The surface this binder covers is a patch of β-strands and adjoining loops on a DUF1801 domain-containing protein from a Flavobacteriales bacterium. Aromatic and other nonpolar side chains lie beside a loop rich in charged residues. The binder is a helical minibinder of 89 residues. Every structure and verdict here comes from computation, and no affinity has been measured.

Target sequence: MVINNKSSVNRISKKIAFEFVLEALISLDPIVKPMFGCHAIYVEEKIIFMLRNRESEPYDNGVWLATSPQYHTSLERELPSMRSIKLFGGGKTKWQNIPMEADDFEESVFKACEMVLNRDI

Starting binder: DLKELFEEFEDEFDEMLKEVSKSKKPEKDAAEVFFKKYEELKEKVKKNNPSSENEEVLDEEIDDFFEKLMKKFAPKFGAETFDDIFKVQ

Computed backbone of the complex, before any changes:
């Protein structure tokens, strides 16, 4: 079954969006948890990502990063497509989205995974 | 029925958030309420509908409902409300 924006056509379960993220983090043994129609990614009991690809609010589809204030400046520099989450009112939060629609989506997500592996996030 | 359950749940949720708005850390307390009520609703729906064939469909409806609640209530506590919601694990 192929995943698309209308993946609610599924039969019983929702497939994990952007599975390549799990492959990129495989050495850290990530834990995946379905949550709020998305998939939360935990490393060492700390949430680091939310993987979202829902039909509602497609502007917010992408990989959400659980940022730390001390890394915010470097994240904005390294991930120019990163943006606030419109679903939460558009204000700046620790949660920031690498949008699925960005031209550099996969490159940016791989960069974020590398930062997690290096403990820079 | 599910619609009636959601309406009752939303009313209860709204009352709890009014009390949270008076607390010393309303953003953190709201995040705990969101997560706690989400898990409670999922468990209640599972209990009332034990068939595994329906679980994913029911989860989707629960998630749609909570997304609407987040859009409705999170701005009232500030965008920071969701900083902690997924960390309550």
């Amino acid at each position: 079954m192929v995943i698309n924006n209308k993946s609610s056509v599924n039969r019983i379960s929702k497939k994990i969006a952007f599975e390549f993220v799990l492959e990129a983090l495989i050495s850290l043994d990530p834990i995946v948890k379905p949550m709020f129609g998305c998939h939360a990614i935990y490393v060492e009991e700390k949430i680091i990502f939310m993987l979202r690809n829902r039909e509602s609010e497609p502007y917010d589809n992408g990989v959400w990063l659980a940022t730390s204030p001390q890394y915010h400046t470097s994240l904005e520099r390294e991930l120019p497509s990163m943006r606030s989450i419109k679903l939460f009112g558009g204000g700046k939060t620790k949660w920031q989205n690498i949008p699925m629609e960005a031209d550099d989506f996969e490159e940016s997500v791989f960069k974020a995974c590398e930062m997690v592996l290096n403990r820079d996030i | 029925d599910l619609k009636e359950l959601f309406e009752e749940f939303e009313d209860e949720f709204d009352e709890m958030l009014k009390e949270v708005s008076k607390s010393k850390k309303p953003e953190k307390d709201a995040a705990e309420v969101f997560f706690k009520k989400y898990e409670e609703l999922k468990e209640k729906v599972k209990k009332n509908n034990p068939s595994s064939e329906n679980e994913e469909v029911l989860d989707e409806e629960i998630d749609d409902f909570f997304e609407k609640l987040m859009k409705k209530f999170a701005p009232k506590f500030g965008a920071e409300t969701f900083d902690d919601i997924f960390k309550v694990q």

Each round makes replacements in the current lead, initially the starting binder, and is judged against it.

## Round 1: positions 35 and 87

The binder's Phe35, in helix 2, rests on target Met35 and Phe36, while Lys87, in the tail, has no steady contact. How does Phe35His + Lys87Met rate for predicted binding?

Beneficial, most likely, and it becomes the current lead. His35 keeps target Phe36, and Met87 packs against target Ala66, Lys94 and Trp95. An uncharged side chain plausibly suits this largely nonpolar spot, though either replacement could contribute.

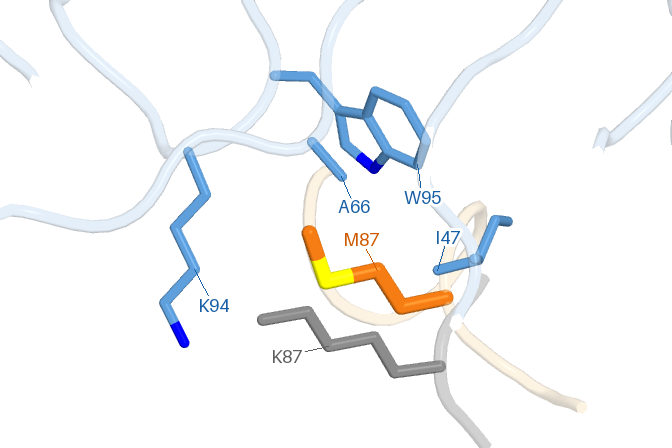
Lys87Met near target Ala66, Lys94 and Trp95, with the old side chain gray, the new one orange and target residues blue. Only one of the repeated predictions is pictured each time, with dashes for its possible hydrogen bonds; the text follows the consensus of the predictions, so the two can differ.

## Round 2: positions 56 and 71

In helix 3, Glu56 has no lasting contact, while Lys71 forms a salt bridge with target Glu57 and touches target Leu87. What binding outcome is predicted for Glu56Tyr + Lys71Arg?

Essentially unchanged binding, so the lead stands. Tyr56 finds no partner, and Arg71 repeats the lysine's contacts, suggesting that either positive side chain serves.

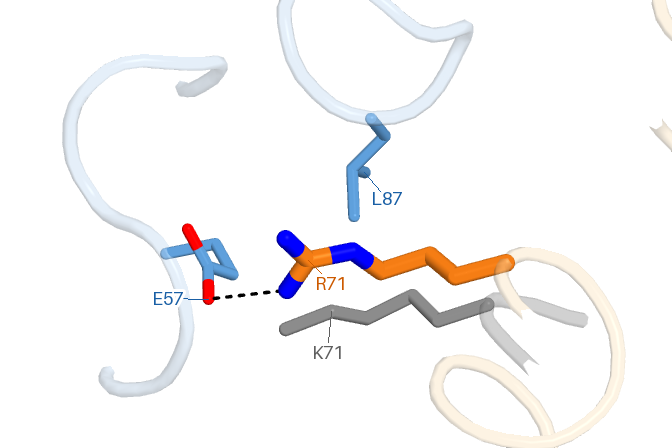
Lys71Arg beside target Glu57 and Leu87.

## Round 3: positions 52 and 67

Ser52, early in helix 3, makes no steady contact. Glu67 pairs with target Arg52 and Arg54, hydrogen-bonds to target Ser56 and touches target Leu87. Does Ser52Pro + Glu67Asp affect binding?

It seems to: predicted binding improves, and both are carried forward. Asp67 keeps the polar contacts but leaves target Leu87. The shorter acid may hold its partners with less flexibility, or Pro52, still out of contact, may steady the helix's start.

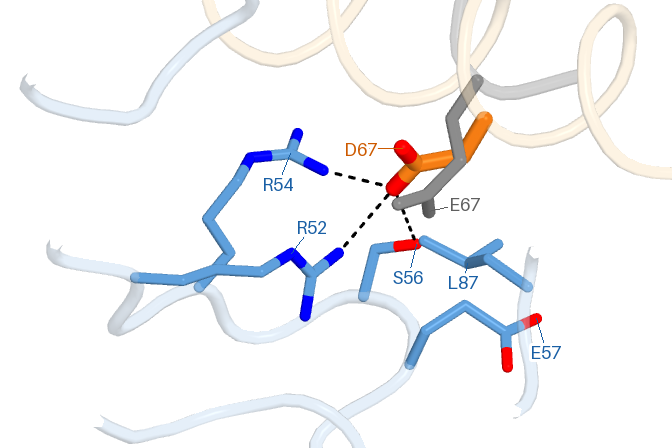
Glu67Asp among target Arg52, Arg54, Ser56, Glu57 and Leu87.

## Round 4: positions 64 and 89

Asp64, in helix 3, forms a salt bridge with target Arg54, and the terminal Gln89 grazes the area around target Tyr42. Would Asp64Glu + Gln89Arg hurt binding?

Yes, it is predicted to hurt, and the lead stays. Glu64 touches target Ser56 and loses the bridge, while Arg89 remains peripheral. The extra carbon may put the charge out of position.

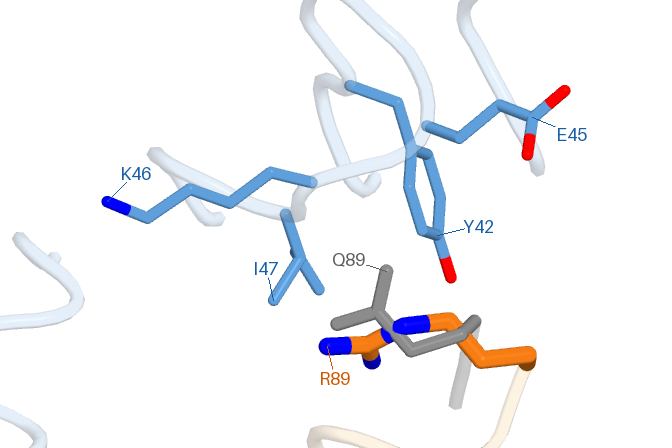
Gln89Arg near target Tyr42, Glu45, Lys46 and Ile47.

## Round 5: positions 35 and 83

His35 lies against target Met35 and Phe36. Asp83, in helix 4, hydrogen-bonds to target Thr93 and the backbone of Lys94 and Trp95. What affinity change is expected for His35Phe + Asp83Ile?

A large predicted decrease, so neither is kept. Phe35 retains only target Phe36, and Ile83 packs on target Phe88 and Trp95. Isoleucine's side chain cannot accept hydrogen bonds, a likely cost, although undoing His35 may also matter.

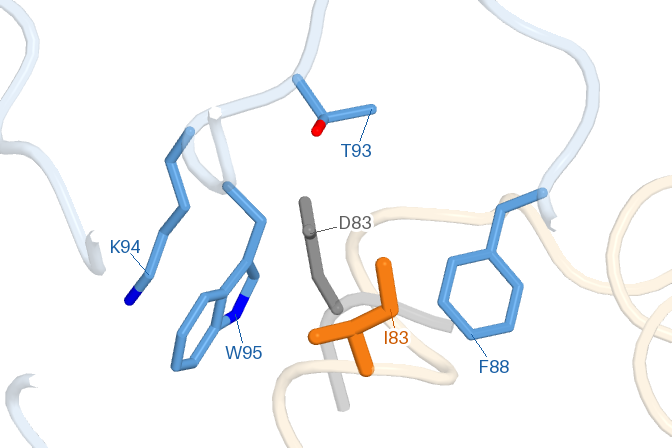
Asp83Ile beside target Phe88, Thr93, Lys94 and Trp95.

## Round 6: positions 55 and 83

The binder's Glu55, in helix 3, has no steady partner, while Asp83 holds target residues 93 to 95. How does Glu55Lys + Asp83Phe rate?

Very harmful to modelled binding, and it is dropped. Lys55 stays out of contact. Phe83 reaches target Met50, Trp64, Phe88 and Trp95, but the binder shifts, and its His35 and Tyr38 leave target Phe36. Added nonpolar packing apparently cannot replace the polar anchor.

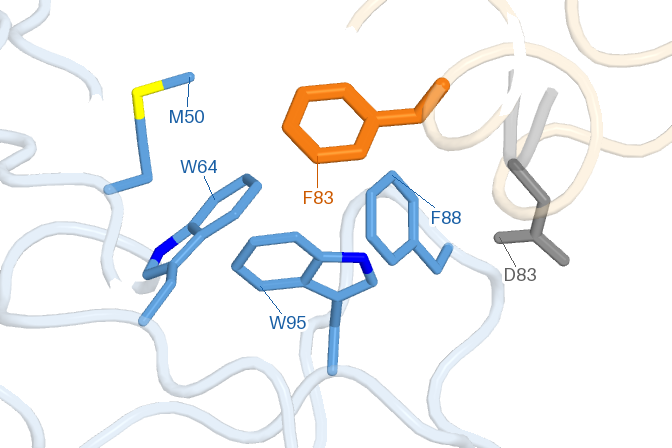
Asp83Phe near target Met50, Trp64, Phe88 and Trp95, with the old binder laid onto the new pose.

## Round 7: positions 60 and 63

In helix 3, Glu60 pairs with target Arg54, and Asp63 touches target Phe36 and Gly37, bonding to the glycine's backbone. What outcome is predicted for Glu60Trp + Asp63Glu?

Severely impaired binding, leaving the lead in place. Trp60 only brushes target Asn53 and Arg54, while Glu63 preserves the old contacts. Either larger side chain may fit poorly, but the contacts do not settle the cause.

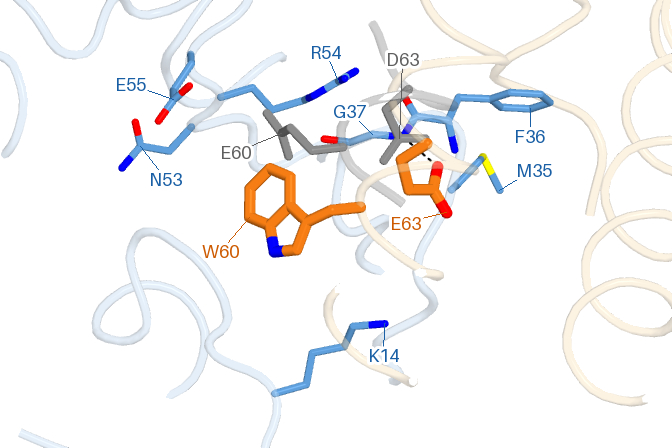
Glu60Trp + Asp63Glu near target Phe36, Gly37, Asn53 and Arg54.

## Round 8: positions 55 and 83

The binder's Glu55 still lacks a partner, and Asp83 still bonds to target residues 93 to 95. Does Glu55Asp + Asp83Leu affect binding?

It seems to: predicted binding weakens sharply, and the pair is discarded. Asp55 makes no steady contact, Leu83 settles against target Trp64, Phe88 and Trp95, and the binder moves. Leucine resembles aspartate in shape, so the missing polar group is the likelier problem.

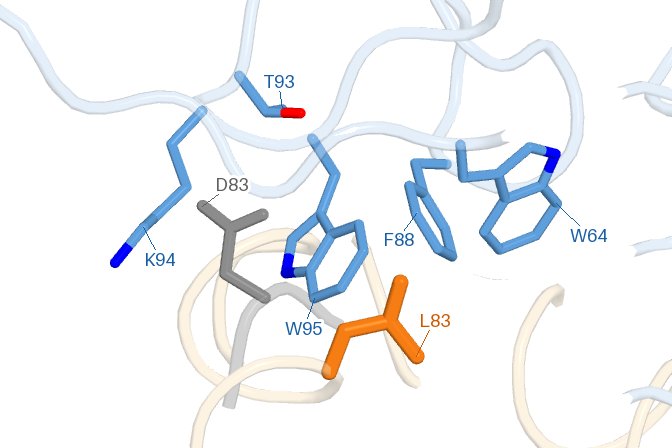
Asp83Leu beside target Trp64, Phe88, Thr93, Lys94 and Trp95.

## Round 9: positions 86 and 89

Phe86, in helix 4, nestles among target Phe36, Met50, Trp64, Phe88 and Trp95, while Gln89 hardly touches the target. Would Phe86Ile + Gln89Met hurt binding?

Yes, it is predicted to hurt badly, so the lead holds. Ile86 loses target Phe36 and Trp64, although Met89 picks up target Met35 and Phe36. A smaller, branched side chain probably underfills this aromatic pocket.

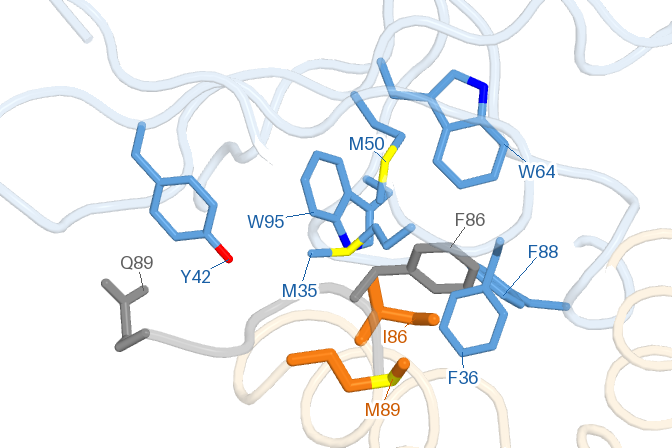
Phe86Ile + Gln89Met among target Met35, Phe36, Met50, Trp64, Phe88 and Trp95.

## Round 10: positions 70 and 83

Met70, in helix 3, covers target Phe36, and Asp83 bonds to target residues 93 to 95. What affinity change is expected for Met70Arg + Asp83Ala?

A steep predicted decrease, and neither is retained. Arg70 trades that packing for a salt bridge with target Glu57. Ala83 touches target Phe88 and Thr93, bonding to Trp95 only through its backbone. The binder shifts and Asp67 loses target Arg52 and Ser56. Either replacement could have unseated it.

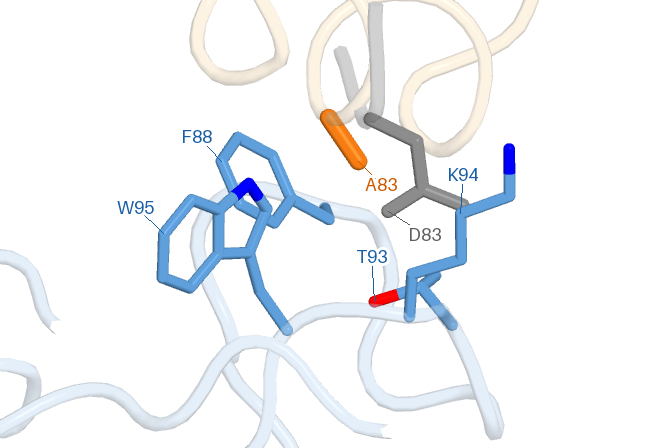
Asp83Ala near target Phe88, Thr93, Lys94 and Trp95.

## Round 11: positions 82 and 89

Phe82, in helix 4, leans on target Phe88, while Gln89 skims target Tyr42 and its neighbors. How does Phe82Ser + Gln89Phe rate?

Very harmful in the prediction, and it is set aside. Ser82 still touches target Phe88, and Phe89 takes over Val88's backbone bond to target Tyr42. The contacts explain little, though losing the ring at 82 may weaken packing.

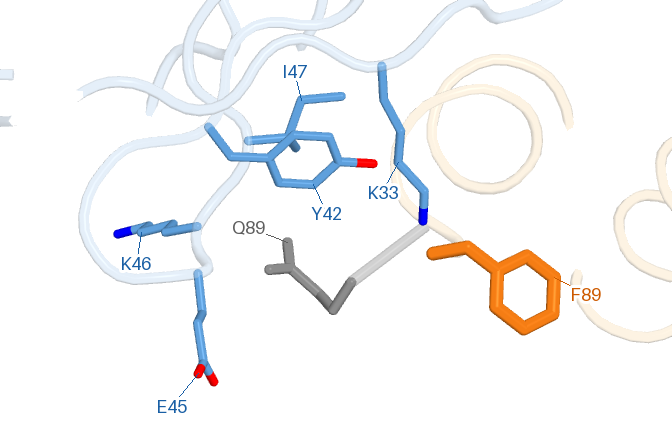
Gln89Phe near target Tyr42, Glu45, Lys46 and Ile47.

## Round 12: positions 35 and 87

His35 contacts target Met35 and Phe36, and Met87 lies on target Ala66, Lys94 and Trp95. What outcome is predicted for His35Tyr + Met87Trp?

Impaired binding, so the lead is unchanged. Tyr35 loses target Phe36, and Trp87 leaves its site, merely grazing target Tyr42 and Glu45. Both may be too bulky for their places.

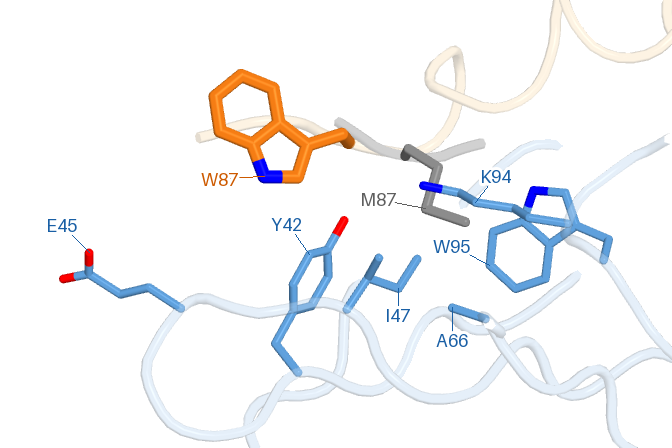
Met87Trp near target Tyr42, Glu45, Ala66, Lys94 and Trp95.

## Round 13: positions 61, 63, 85 and 88

Glu61, in helix 3, has no steady contact. Asp63 bonds to target Gly37, Ile85 in helix 4 touches target Phe36, and the tail's Val88 makes a backbone bond to target Tyr42. Does Glu61Gln + Asp63Asn + Ile85Val + Val88Ser affect binding?

It doesn't appear to in the model, and the lead stays. Asn63 and Val85 preserve the packing, Gln61 remains uninvolved, and both hydrogen bonds disappear, suggesting neither is essential.

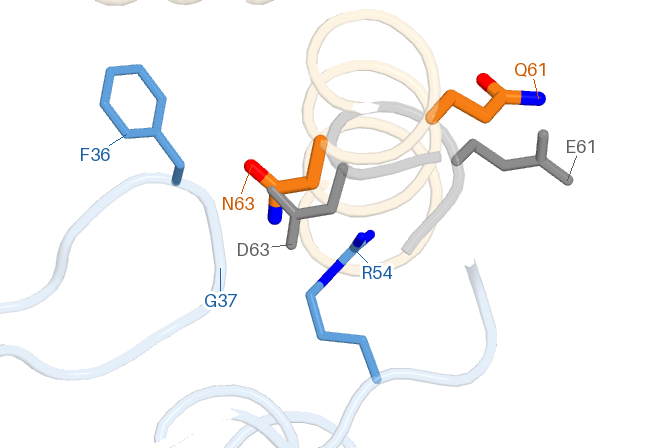
Glu61Gln + Asp63Asn near target Phe36, Gly37 and Arg54.

## Round 14: positions 63, 84, 85 and 89

Asp63 and Ile85 both touch target Phe36, Asp84 in helix 4 has no steady partner, and Gln89 is only loosely engaged. Would Asp63Asn + Asp84Leu + Ile85Val + Gln89Asn hurt binding?

No, it is predicted to help, and all four enter the lead. Asn63 bonds to target Gly37, Val85 keeps target Phe36, and Leu84 has no lasting contact. The tail rearranges: Met87 moves to target Met35, Val88 packs on target Ile47 and Ala66, and Asn89 makes a backbone bond to target Lys94. That seating may explain the gain, though no replacement is isolated.

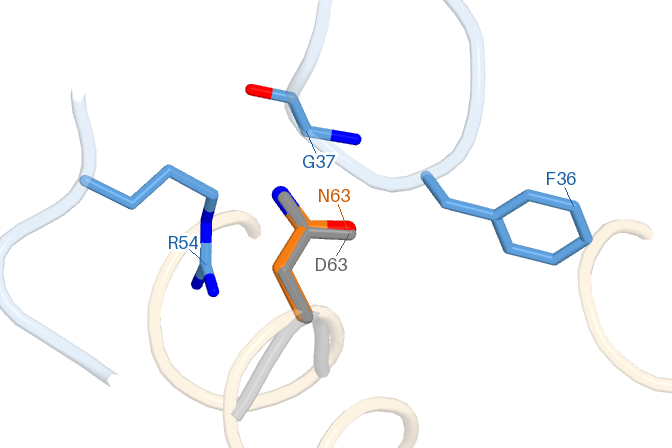
Asp63Asn beside target Phe36, Gly37 and Arg54.

## Round 15: positions 82 and 86

Phe82 touches target Phe88, and Phe86 fills the pocket around target Trp64 and Trp95. What affinity change is expected for Phe82Trp + Phe86Tyr?

None to speak of is predicted, so the lead remains. Both new rings keep the old packing partners, suggesting that aromatic character is what counts. Asp83 loses its bonds to target Thr93 and Trp95, so those are apparently not indispensable.

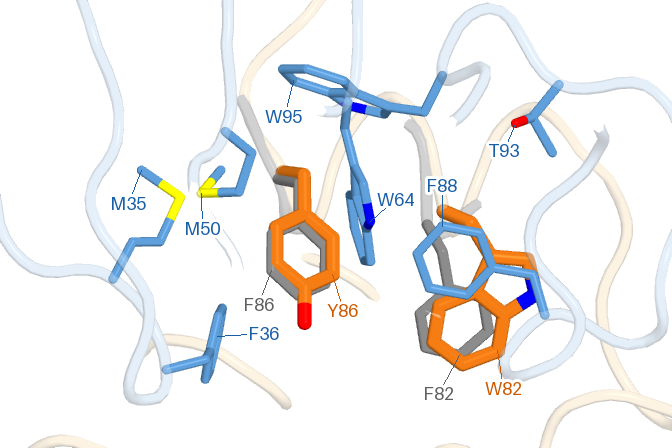
Phe82Trp + Phe86Tyr among target Phe36, Met50, Trp64, Phe88 and Trp95.

## Round 16: positions 64 and 86

Asp64 pairs with target Arg54, while Phe86 occupies the aromatic pocket and bonds through its backbone to target Trp95. How does Asp64Gln + Phe86Met rate?

Very harmful to predicted binding, and it is rejected. Neutral Gln64 cannot form the salt bridge. Met86 keeps most pocket contacts but loses target Met35 and the backbone bond. The missing charge and missing ring could both contribute.

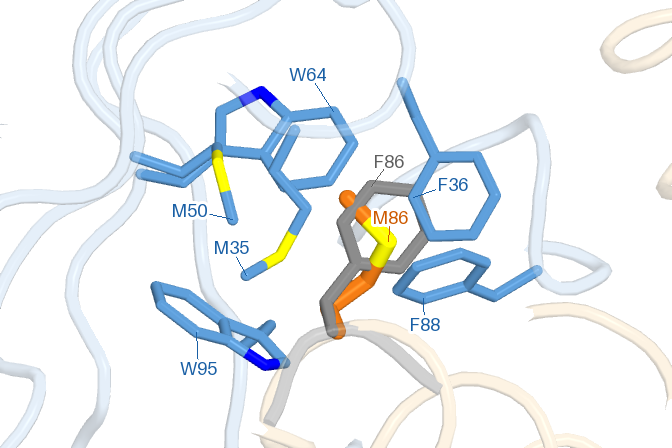
Phe86Met among target Met35, Phe36, Met50, Trp64, Phe88 and Trp95.

## Round 17: positions 60 and 74

Glu60 pairs with target Arg54, and Ala74, in helix 3, touches target Phe88. What outcome is predicted for Glu60Lys + Ala74Gly?

Binding is about the same, and the lead is kept. Lys60 forms a salt bridge with target Glu55 instead. Gly74 scarcely reaches target Phe88, but the binder's Phe34 and Met70 now do. These new contacts may offset the losses.

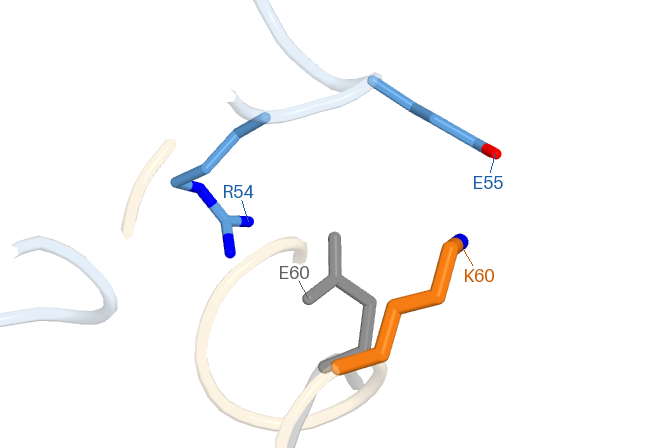
Glu60Lys beside target Arg54 and Glu55.

## What the target asks of a binder

The best design is the lead from round 14, combining the replacements of rounds 1, 3 and 14. It is predicted to bind far better than the start, with a confidently modelled interface.

Final binder: DLKELFEEFEDEFDEMLKEVSKSKKPEKDAAEVFHKKYEELKEKVKKNNPSPENEEVLDEEINDFFDKLMKKFAPKFGAETFDLVFMVN

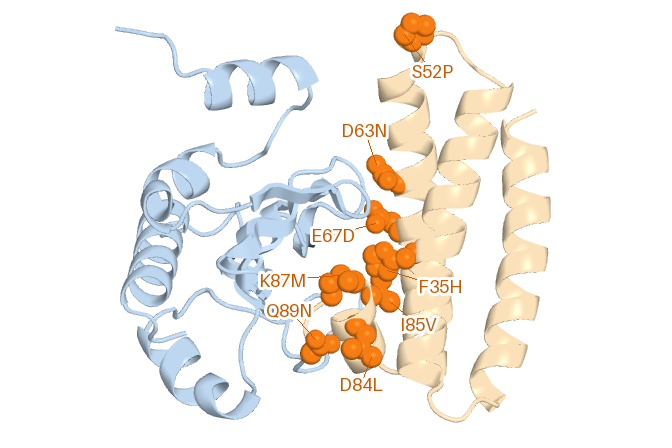
The final complex, with the target pale blue, the binder pale orange and side chains that differ from the start as orange spheres.

The predictions favor an aromatic ring at binder position 86, phenylalanine or tyrosine, in the pocket around target Met50, Trp64 and Trp95, and another at 82 against target Phe88. The binder's His35, Tyr38, Phe66, Met70 and Val85 cover target Phe36, while Met87 and Val88 give the tail modest nonpolar contacts.

They also favor aspartate at 83, facing target residues 93 to 95, and at 64 and 67, facing the target's arginines. Position 71 takes lysine or arginine opposite target Glu57, position 63 aspartate or asparagine beside target Gly37, and position 60 apparently either charge.

Designs fare worse in the models with a nonpolar residue at 83, no ring at 82 or 86, a longer side chain at 64, arginine at 70, or tryptophan at 60 or 87. Each of these came with another replacement, so the individual lessons remain inferences.